# Reading a Minibinder Interface, Mutant by Mutant

The target is a lysozyme inhibitor LprI family protein from unclassified Gilvimarinus. The binder is an 80-residue minibinder. Every structure and every change in binding here is a prediction, not a measurement.

Target sequence: MKPLLTLCVLLSATAPCLADCYDNAITQTELNRCACSQADDAQQQLHQVLASLHRLYADDEAFLQALTQAQSQWAASLEADLALKYPLAEKQAVYGSAYPLCLNSYRTELINARIAFLQQWLEGVEEGDVCSGSLMPAPAD

Starting design: DDDDDDKSYHLLAFILVDKEDKTGTAYIWIKDSDGNSAYKKAKLKDGIVTIEFGDDEIVIEVDFEEEADDDYAYIYEEIN

In silico complex, binder last:
Amino acid sequence: MKPLLTLCVLLSATAPCLADCYDNAITQTELNRCACSQADDAQQQLHQVLASLHRLYADDEAFLQALTQAQSQWAASLEADLALKYPLAEKQAVYGSAYPLCLNSYRTELINARIAFLQQWLEGVEEGDVCSGSLMPAPAD
Amino acid sequence: DDDDDDKSYHLLAFILVDKEDKTGTAYIWIKDSDGNSAYKKAKLKDGIVTIEFGDDEIVIEVDFEEEADDDYAYIYEEIN
């Protein structure tokens, strides 16, 4: 008899975090919230890129398998890089009240780098590039 | 005290969703604490994706809210 493991996920709209959050933030608590919202926005942008790639490459099972594995390893690498920069326990006691701002600003930087990397597969490469691999030729105008 | 109670999985799932009929396709990477891993491609039907990994059956339940704008679900979690 197989054990059953159940994971429940809500598919919900994320409330937009306004681009002018920092313009209205005065306290450290407000700045920390802005950085958290910024990281959430970056994650949402990454998910939109992934959705576009899954649609664009829908008939390429080898690519989609490779993409899924690469993203799993990248997600683990992201958490490791955050821990590399902030390895000590008792984060706010050690790193101060700005720790959430600093952590989430760094998370956003790492996510944005991943977005830029993956966008190459949406943009494509010049036709005839012998190193293109799975990258598609860029669309003509 | 029971070692069976300590088993865990790391799971990444990206699920494309057709909200009109609550169907879709899930792309899943799963790894257990022993280092066994697999890629799974599965159907989302009636808000549910079911995969088998080793002796376990894993069920992912996606809740469709009417106000949701996105047509995908993303999961990256450790499951105990």

In its modelled pose, the starting design sits on two surfaces of the target. Binder strand 5 runs beside the target's Leu4 to Leu11 strand and pairs with it through backbone hydrogen bonds from Glu57, Val59, Glu61 and Asp63. Binder strands 1 to 3 lie over the target's helices, where Phe14 covers His47, Leu50, Ala51 and His54, and Trp29 covers Thr68, Gln69 and Ser72. Charge pairs sit around these contacts: binder Lys41 with target Glu61, binder Glu52 with target Lys2, and binder Asp71 with target Arg55.

Each mutant below starts from the best design so far. Before reading on past its replacements, try to guess the result.

## 1. Positions 52 and 67

If p.Glu52Tyr + p.Glu67Met were made, binding would probably be severely compromised. In the best design so far, Glu52 on strand 4 forms a salt bridge with target Lys2, while Glu67, in a loop, only grazes target Ala13. The model finds no reliable placement for the mutant, so its new contacts can't be read. Tyrosine carries no negative charge to pair with Lys2, which may contribute, but the two replacements can't be separated.

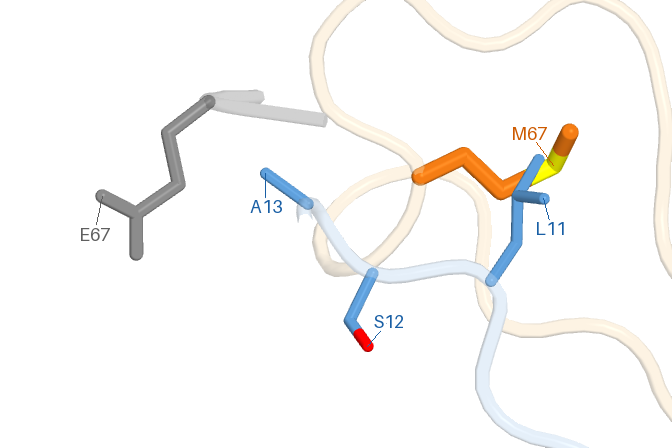
Close-up of p.Glu67Met laid onto the earlier design's pose, with the old side chain gray, the new one orange, and target residues Leu11, Ser12 and Ala13 blue. Only one of the repeated predictions is pictured each time, with dashes for its possible hydrogen bonds; some don't hold up in repeat predictions, and the text doesn't count them.

## 2. Positions 43, 56 and 76

Against the target, the p.Lys43Glu + p.Asp56Val + p.Tyr76Asn mutant is predicted to perform far worse than the best design so far. Lys43 has no steady target contact, and Asp56 on strand 5 rests against target Pro3. Tyr76 on strand 6 does more: it covers target Ala75, and its side chain hydrogen-bonds to the backbone of Ala76. Asparagine lacks the aromatic ring, a possible factor, but no dependable pose emerges to show which replacement matters.

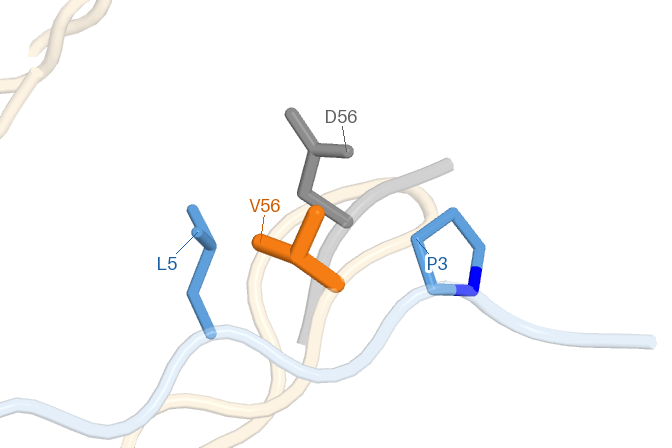
Close-up of p.Asp56Val near target residues Pro3 and Leu5.

## 3. Positions 27, 70 and 74

Given p.Tyr27Leu + p.Asp70Ser + p.Tyr74Phe, the model expects strongly diminished binding. Tyr27 on strand 2 lies against target His54 and Leu64, Asp70 in a loop hydrogen-bonds to target Gln44, and Tyr74 on strand 6 touches target His47. Leucine removes an aromatic ring beside His54, which may hurt. With the mutant's position unresolved, blame can't be assigned among the three.

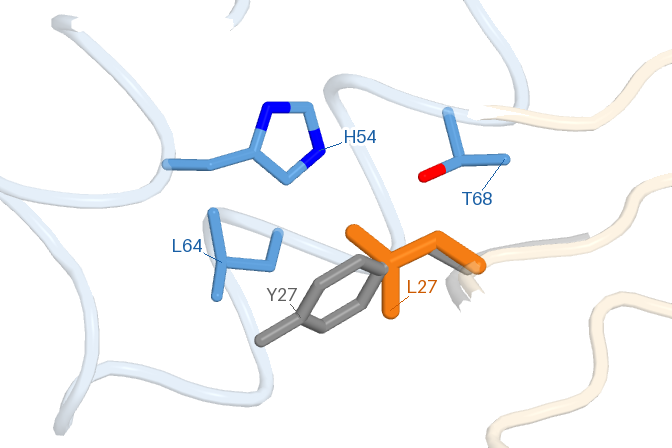
Close-up of p.Tyr27Leu laid onto the earlier design's pose, with target residues His54, Leu64 and Thr68.

## 4. Positions 14 and 76

For the p.Phe14Thr + p.Tyr76Asp mutant, the interface is predicted to bind much worse. Phe14 on strand 1 fills a patch formed by target His47, Leu50, Ala51 and His54; Tyr76 has the Ala75 and Ala76 contacts described above. Both replacements trade a large aromatic side chain for a small polar or charged one, probably a poor exchange here. The model no longer places the binder with confidence, and the two effects remain entangled.

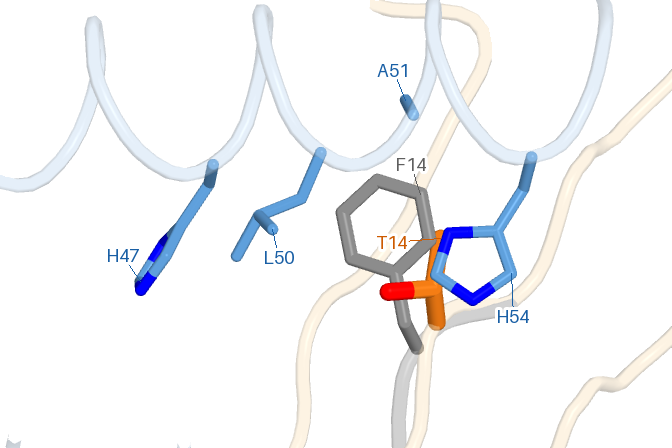
Close-up of p.Phe14Thr with target residues His47, Leu50, Ala51 and His54.

## 5. Positions 39, 52 and 57

The interaction made by the p.Tyr39His + p.Glu52Asp + p.Glu57Met mutant is predicted to lose much of its strength against the best design so far. Tyr39 on strand 3 covers target Gln65 and Thr68, and Glu52 pairs with Lys2. Glu57 on strand 5 makes backbone hydrogen bonds to target Pro3 and Leu5 and leans on Leu4. Aspartate keeps the negative charge at position 52, so loss of charge there can't explain the result. The pose is too uncertain to say more.

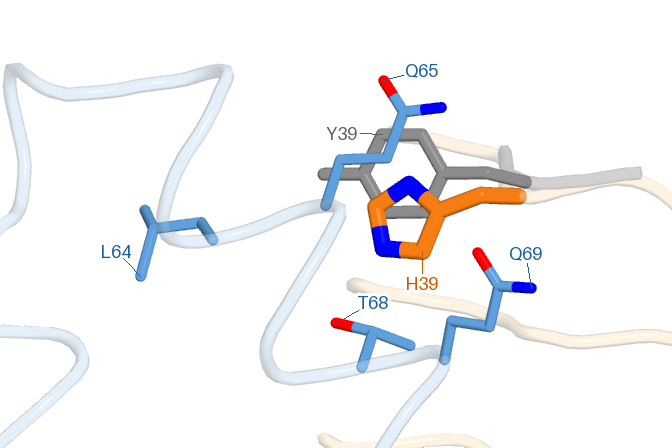
Close-up of p.Tyr39His laid onto the earlier design's pose, with target residues Leu64, Gln65, Thr68 and Gln69.

## 6. Positions 52 and 57

Binding, given p.Glu52Ile + p.Glu57Val, is predicted to drop sharply. The same two strand residues change again, this time to nonpolar side chains. Isoleucine can't form the salt bridge with target Lys2, a plausible cost. The model offers no trustworthy pose, so it is unknown whether the backbone pairing at position 57 survives.

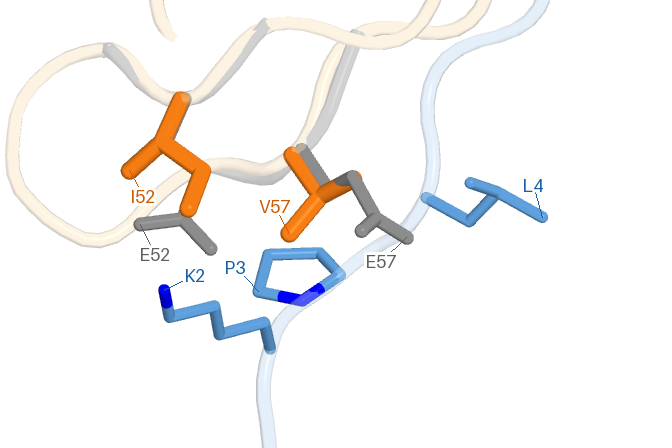
Close-up of p.Glu52Ile and p.Glu57Val laid onto the earlier design's pose, with target residues Lys2, Pro3 and Leu4.

## 7. Positions 41 and 73

If p.Lys41Arg + p.Ala73Leu were made, binding would probably be badly compromised. Lys41 on strand 3 forms a salt bridge with target Glu61, and Ala73 on strand 6 has only slight contact with target Leu11. Arginine keeps the positive charge, so charge alone doesn't account for the loss. Leucine's extra bulk may be hard to fit, but no clear pose is available to test that.

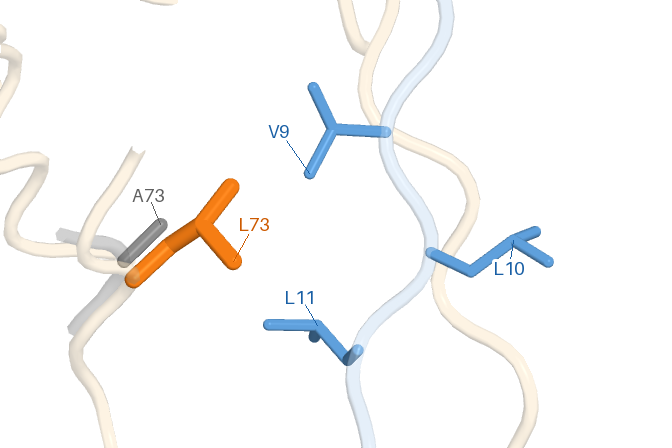
Close-up of p.Ala73Leu with target residues Val9, Leu10 and Leu11.

## 8. Positions 63 and 65

Against the target, the p.Asp63Gln + p.Glu65Asp mutant is predicted to perform better than the best design so far, and both replacements are carried forward. Gln63 on strand 5 keeps the backbone hydrogen bonds to target Val9 and Leu11 and the contact with Leu10. Asp65, in a loop, loses Glu65's light touch on Leu10, Leu11 and Ser12. Elsewhere, Val62 gains contact with target Val9, and Asp69 gains a hydrogen bond to the backbone of Thr14. These additions may help, but the contacts don't single out either replacement.

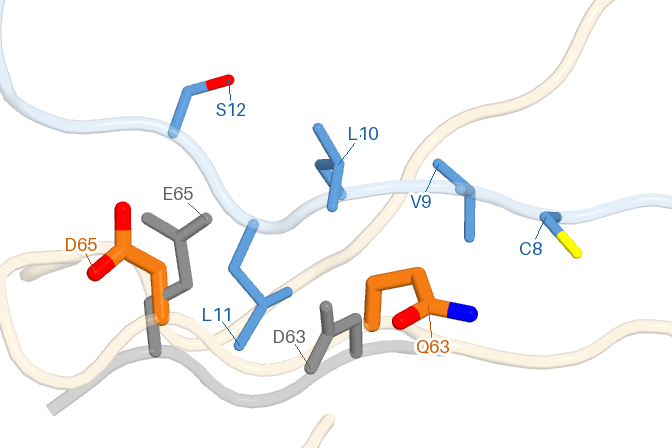
Close-up of p.Asp63Gln and p.Glu65Asp with target residues Cys8, Val9, Leu10, Leu11 and Ser12.

## 9. Positions 14, 41 and 68

Given p.Phe14Tyr + p.Lys41Arg + p.Ala68Phe, the model expects much weaker binding. Phe14 still covers its helix patch, Lys41 still pairs with target Glu61, and Ala68, in a loop, rests on target Leu11. Tyrosine keeps the ring but adds a polar hydroxyl, which may suit this largely nonpolar patch less well. The mutant's pose is unresolved, and any of the three replacements could be responsible.

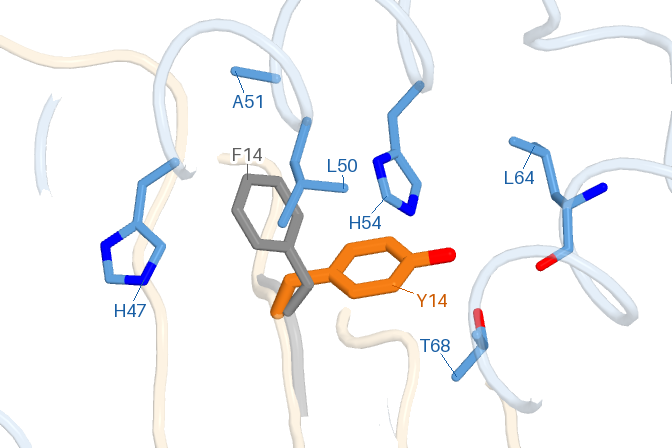
Close-up of p.Phe14Tyr laid onto the earlier design's pose, with target residues His47, Leu50, Ala51, His54, Leu64 and Thr68.

## 10. Positions 14, 75 and 76

For the p.Phe14Met + p.Ile75Ala + p.Tyr76Glu mutant, the interface is predicted to bind far worse. This time the pose is readable. Met14 keeps Leu50, Ala51 and His54 but loses His47. Ala75 keeps target Val9 but loses Leu7. Glu76 only brushes target Ala75 and loses the hydrogen bond to the backbone of Ala76. Binder Val62, Asp70 and Ala73 also lose contacts, while Tyr39 and Tyr72 each gain one. The likely common thread is less aromatic and nonpolar surface, though the shares are unknown.

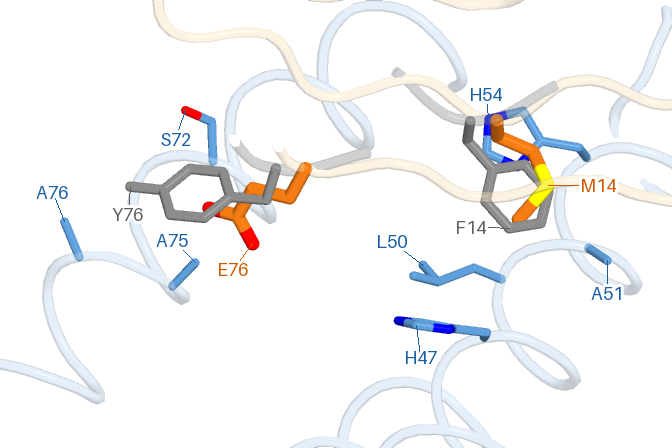
Close-up of p.Phe14Met and p.Tyr76Glu with target residues His47, Leu50, Ala51, His54, Ser72, Ala75 and Ala76.

## 11. Positions 55 and 70

The interaction made by the p.Asp55Gly + p.Asp70Glu mutant is predicted to keep about the strength of the best design so far, which stays in place. Both positions lie in loops. Gly55, like Asp55, has only marginal contact with the target. Glu70 keeps the hydrogen bond to target Gln44, perhaps because it retains the acidic group, but leaves Ser12. Glu52 gains contact with Lys2, while Asp69 loses its bond to the Thr14 backbone.

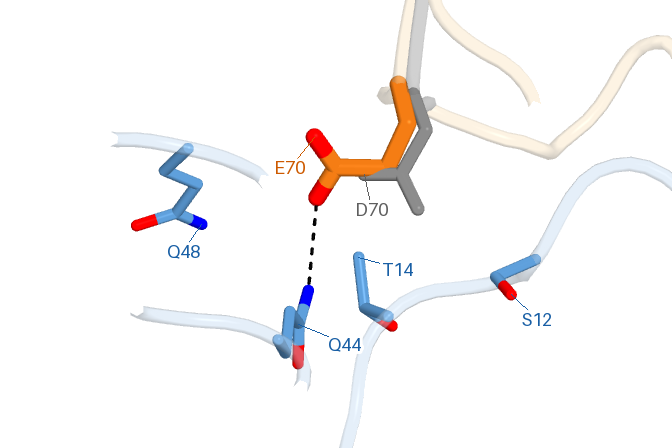
Close-up of p.Asp70Glu with target residues Ser12, Thr14, Gln44 and Gln48.

## 12. Positions 12, 44 and 56

Binding, given p.Leu12Phe + p.Leu44Met + p.Asp56Val, is predicted to rise, and all three replacements are carried forward. Leu12 on strand 1 touches target Gln71 and Ser72; Phe12 keeps both and adds Thr68. Val56 keeps Pro3 and adds Leu5. Position 44 has no steady target contact before or after. The larger ring and the uncharged valine probably add useful contact surface, enough to outweigh lost contacts at Ile60, Val62 and Asp70, but their effects aren't isolated.

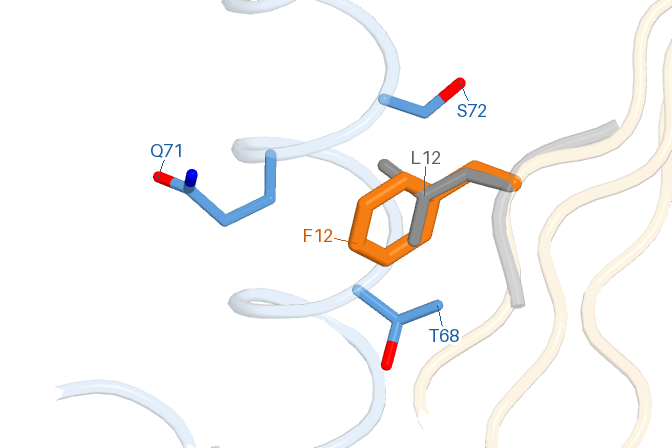
Close-up of p.Leu12Phe with target residues Thr68, Gln71 and Ser72.

## 13. Positions 14 and 76

If p.Phe14Leu + p.Tyr76Ile were made, binding would probably be compromised. Leu14 keeps Leu50, Ala51 and His54 but loses His47. Ile76 barely reaches target Ala75 and has no polar group to bond with the backbone of Ala76. Tyr72 gains contact with Gln48 and Ala51, apparently not enough to compensate. Nonpolar character alone seems insufficient at these two positions, although they change together.

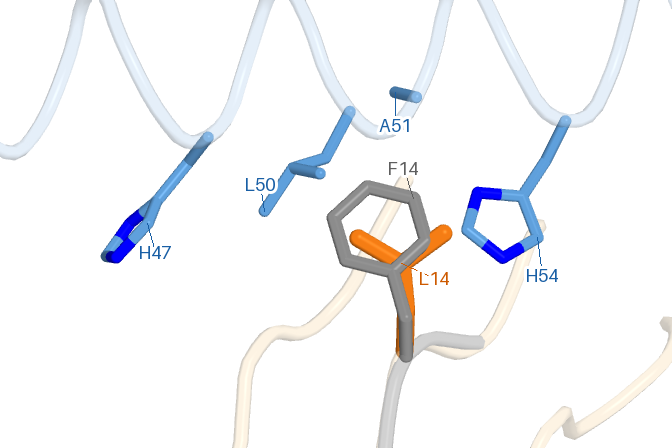
Close-up of p.Phe14Leu with target residues His47, Leu50, Ala51 and His54.

## 14. Positions 28, 55 and 61

Against the target, the p.Ile28Met + p.Asp55Glu + p.Glu61Asp mutant is predicted to perform on par with the best design so far, which is retained. Met28 and Glu55 keep the same faint contacts as their predecessors. Asp61 on strand 5 keeps the backbone hydrogen bonds to target Leu7 and Val9 and the contact with Cys8. The replacements are chemically similar, which fits the small effect.

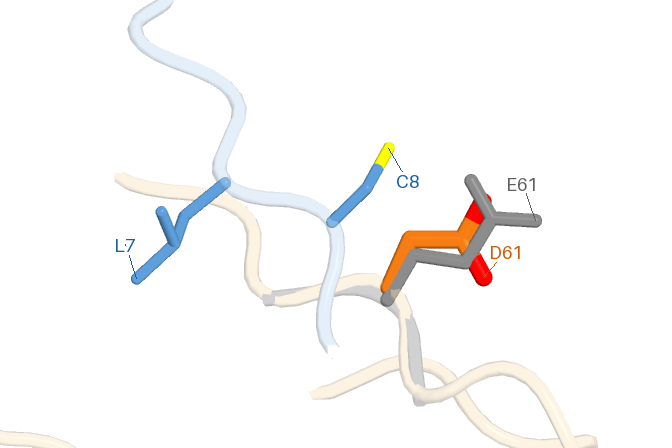
Close-up of p.Glu61Asp with target residues Leu7 and Cys8.

## 15. Positions 59 and 72

Given p.Val59Phe + p.Tyr72Ile, the model expects essentially unaltered binding, and neither replacement is carried forward. Phe59 on strand 5 keeps Val59's contacts with target Leu4 and Thr6 and its backbone hydrogen bonds to Leu5 and Leu7. Ile72 keeps His47 and adds Gln48 and Ala51. Against that, Leu16 loses His54, Glu57 loses Leu4, and Tyr76 loses its bond to the Ala76 backbone. Gains and losses may roughly cancel.

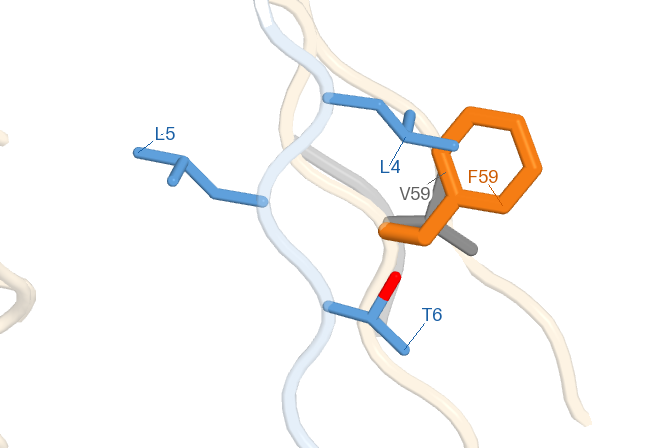
Close-up of p.Val59Phe with target residues Leu4, Leu5 and Thr6.

## 16. Positions 16, 27 and 59

For the p.Leu16Gln + p.Tyr27Asn + p.Val59Met mutant, the interface is predicted to bind worse. Gln16 on strand 1 keeps His54 but loses Ala51 and Arg55. Asn27 trades His54 and Leu64 for Thr68. Met59 keeps its backbone pairing and Thr6 but loses Leu4. The salt bridge between binder Lys41 and target Glu61 also disappears. Polar amides probably replace the lost nonpolar contacts poorly, but the three changes can't be ranked.

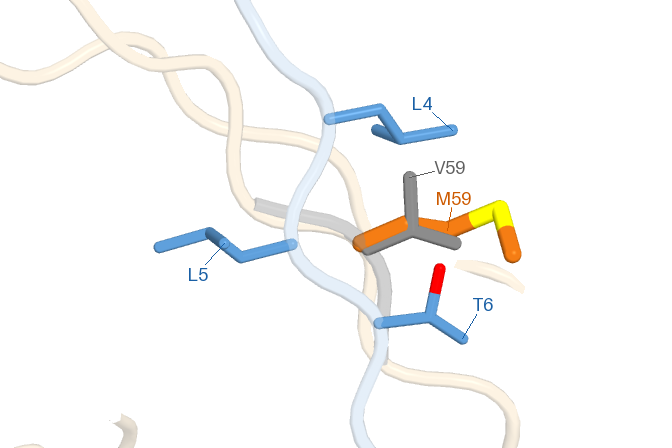
Close-up of p.Val59Met with target residues Leu4, Leu5 and Thr6.

## 17. Positions 63 and 70

The interaction made by the p.Gln63Asp + p.Asp70Glu mutant is predicted to hold about the same strength as the best design so far, which remains unchanged. Asp63 keeps the backbone hydrogen bonds to target Val9 and Leu11 and the contact with Leu10, losing only the side contact with Val9. Glu70 touches the target as lightly as Asp70. With the backbone pairing intact, the side chain at 63 may matter little.

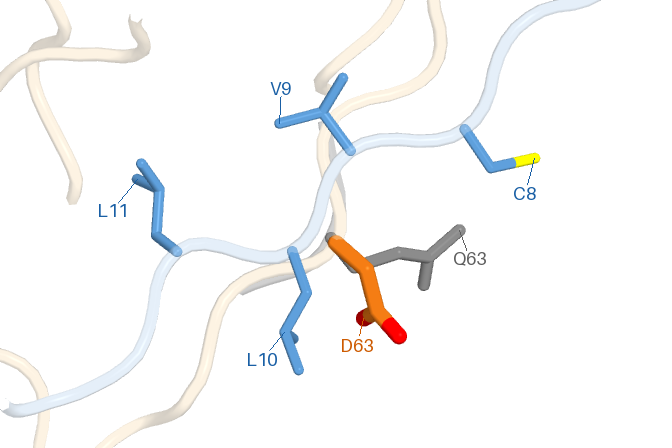
Close-up of p.Gln63Asp with target residues Cys8, Val9, Leu10 and Leu11.

## The final design and what this target wants

The overall best is the mutant from section 12, which also carries the replacements from section 8: p.Leu12Phe + p.Leu44Met + p.Asp56Val + p.Asp63Gln + p.Glu65Asp. It is predicted to bind far better than the starting design.

Final design: DDDDDDKSYHLFAFILVDKEDKTGTAYIWIKDSDGNSAYKKAKMKDGIVTIEFGDVEIVIEVQFDEEADDDYAYIYEEIN

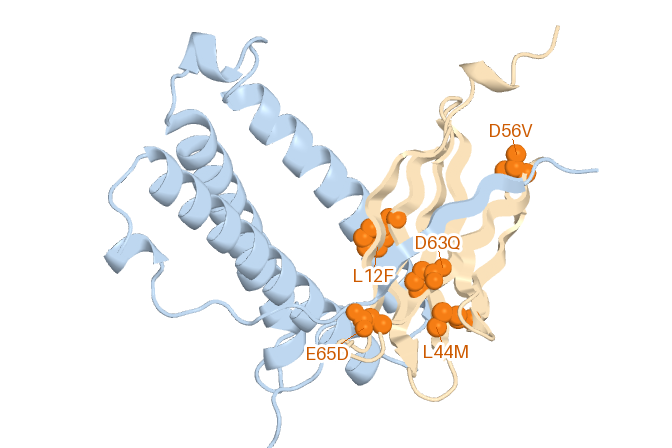
The whole final complex, with the target pale blue, the binder pale orange, and the side chains that differ from the start shown as orange spheres.

The predictions favor a binder that satisfies two surfaces at once. Along the target's Leu4 to Leu11 strand, binder positions 57, 59, 61 and 63 supply backbone pairing. Side chains at 59, 61 and 63 tolerate some exchange while that pairing holds; both changes at 57 came in much weaker mutants. Valine at 56 fits beside Pro3 and Leu5, but it also appeared in a failed combination, so its own value is unproven.

Over the helices, the predictions favor phenylalanine at 14, a nonpolar side chain at 16, and aromatics at 12 and 27. Threonine, tyrosine, methionine and leucine at 14 all came with weaker predicted binding, always alongside other changes. Tyrosine at 76 combines a ring with a polar group, and asparagine, aspartate, glutamate and isoleucine there all accompanied losses. Lysine at 41 and glutamate at 52 are best kept, since every mutant altering them was predicted to be much weaker, even when the charge was preserved.

What to avoid, then, is shrinking or adding polarity to the side chains that cover the helices, or disturbing several anchors together. The loop positions 55 and 70 look more forgiving: changes there in otherwise mild combinations made little predicted difference.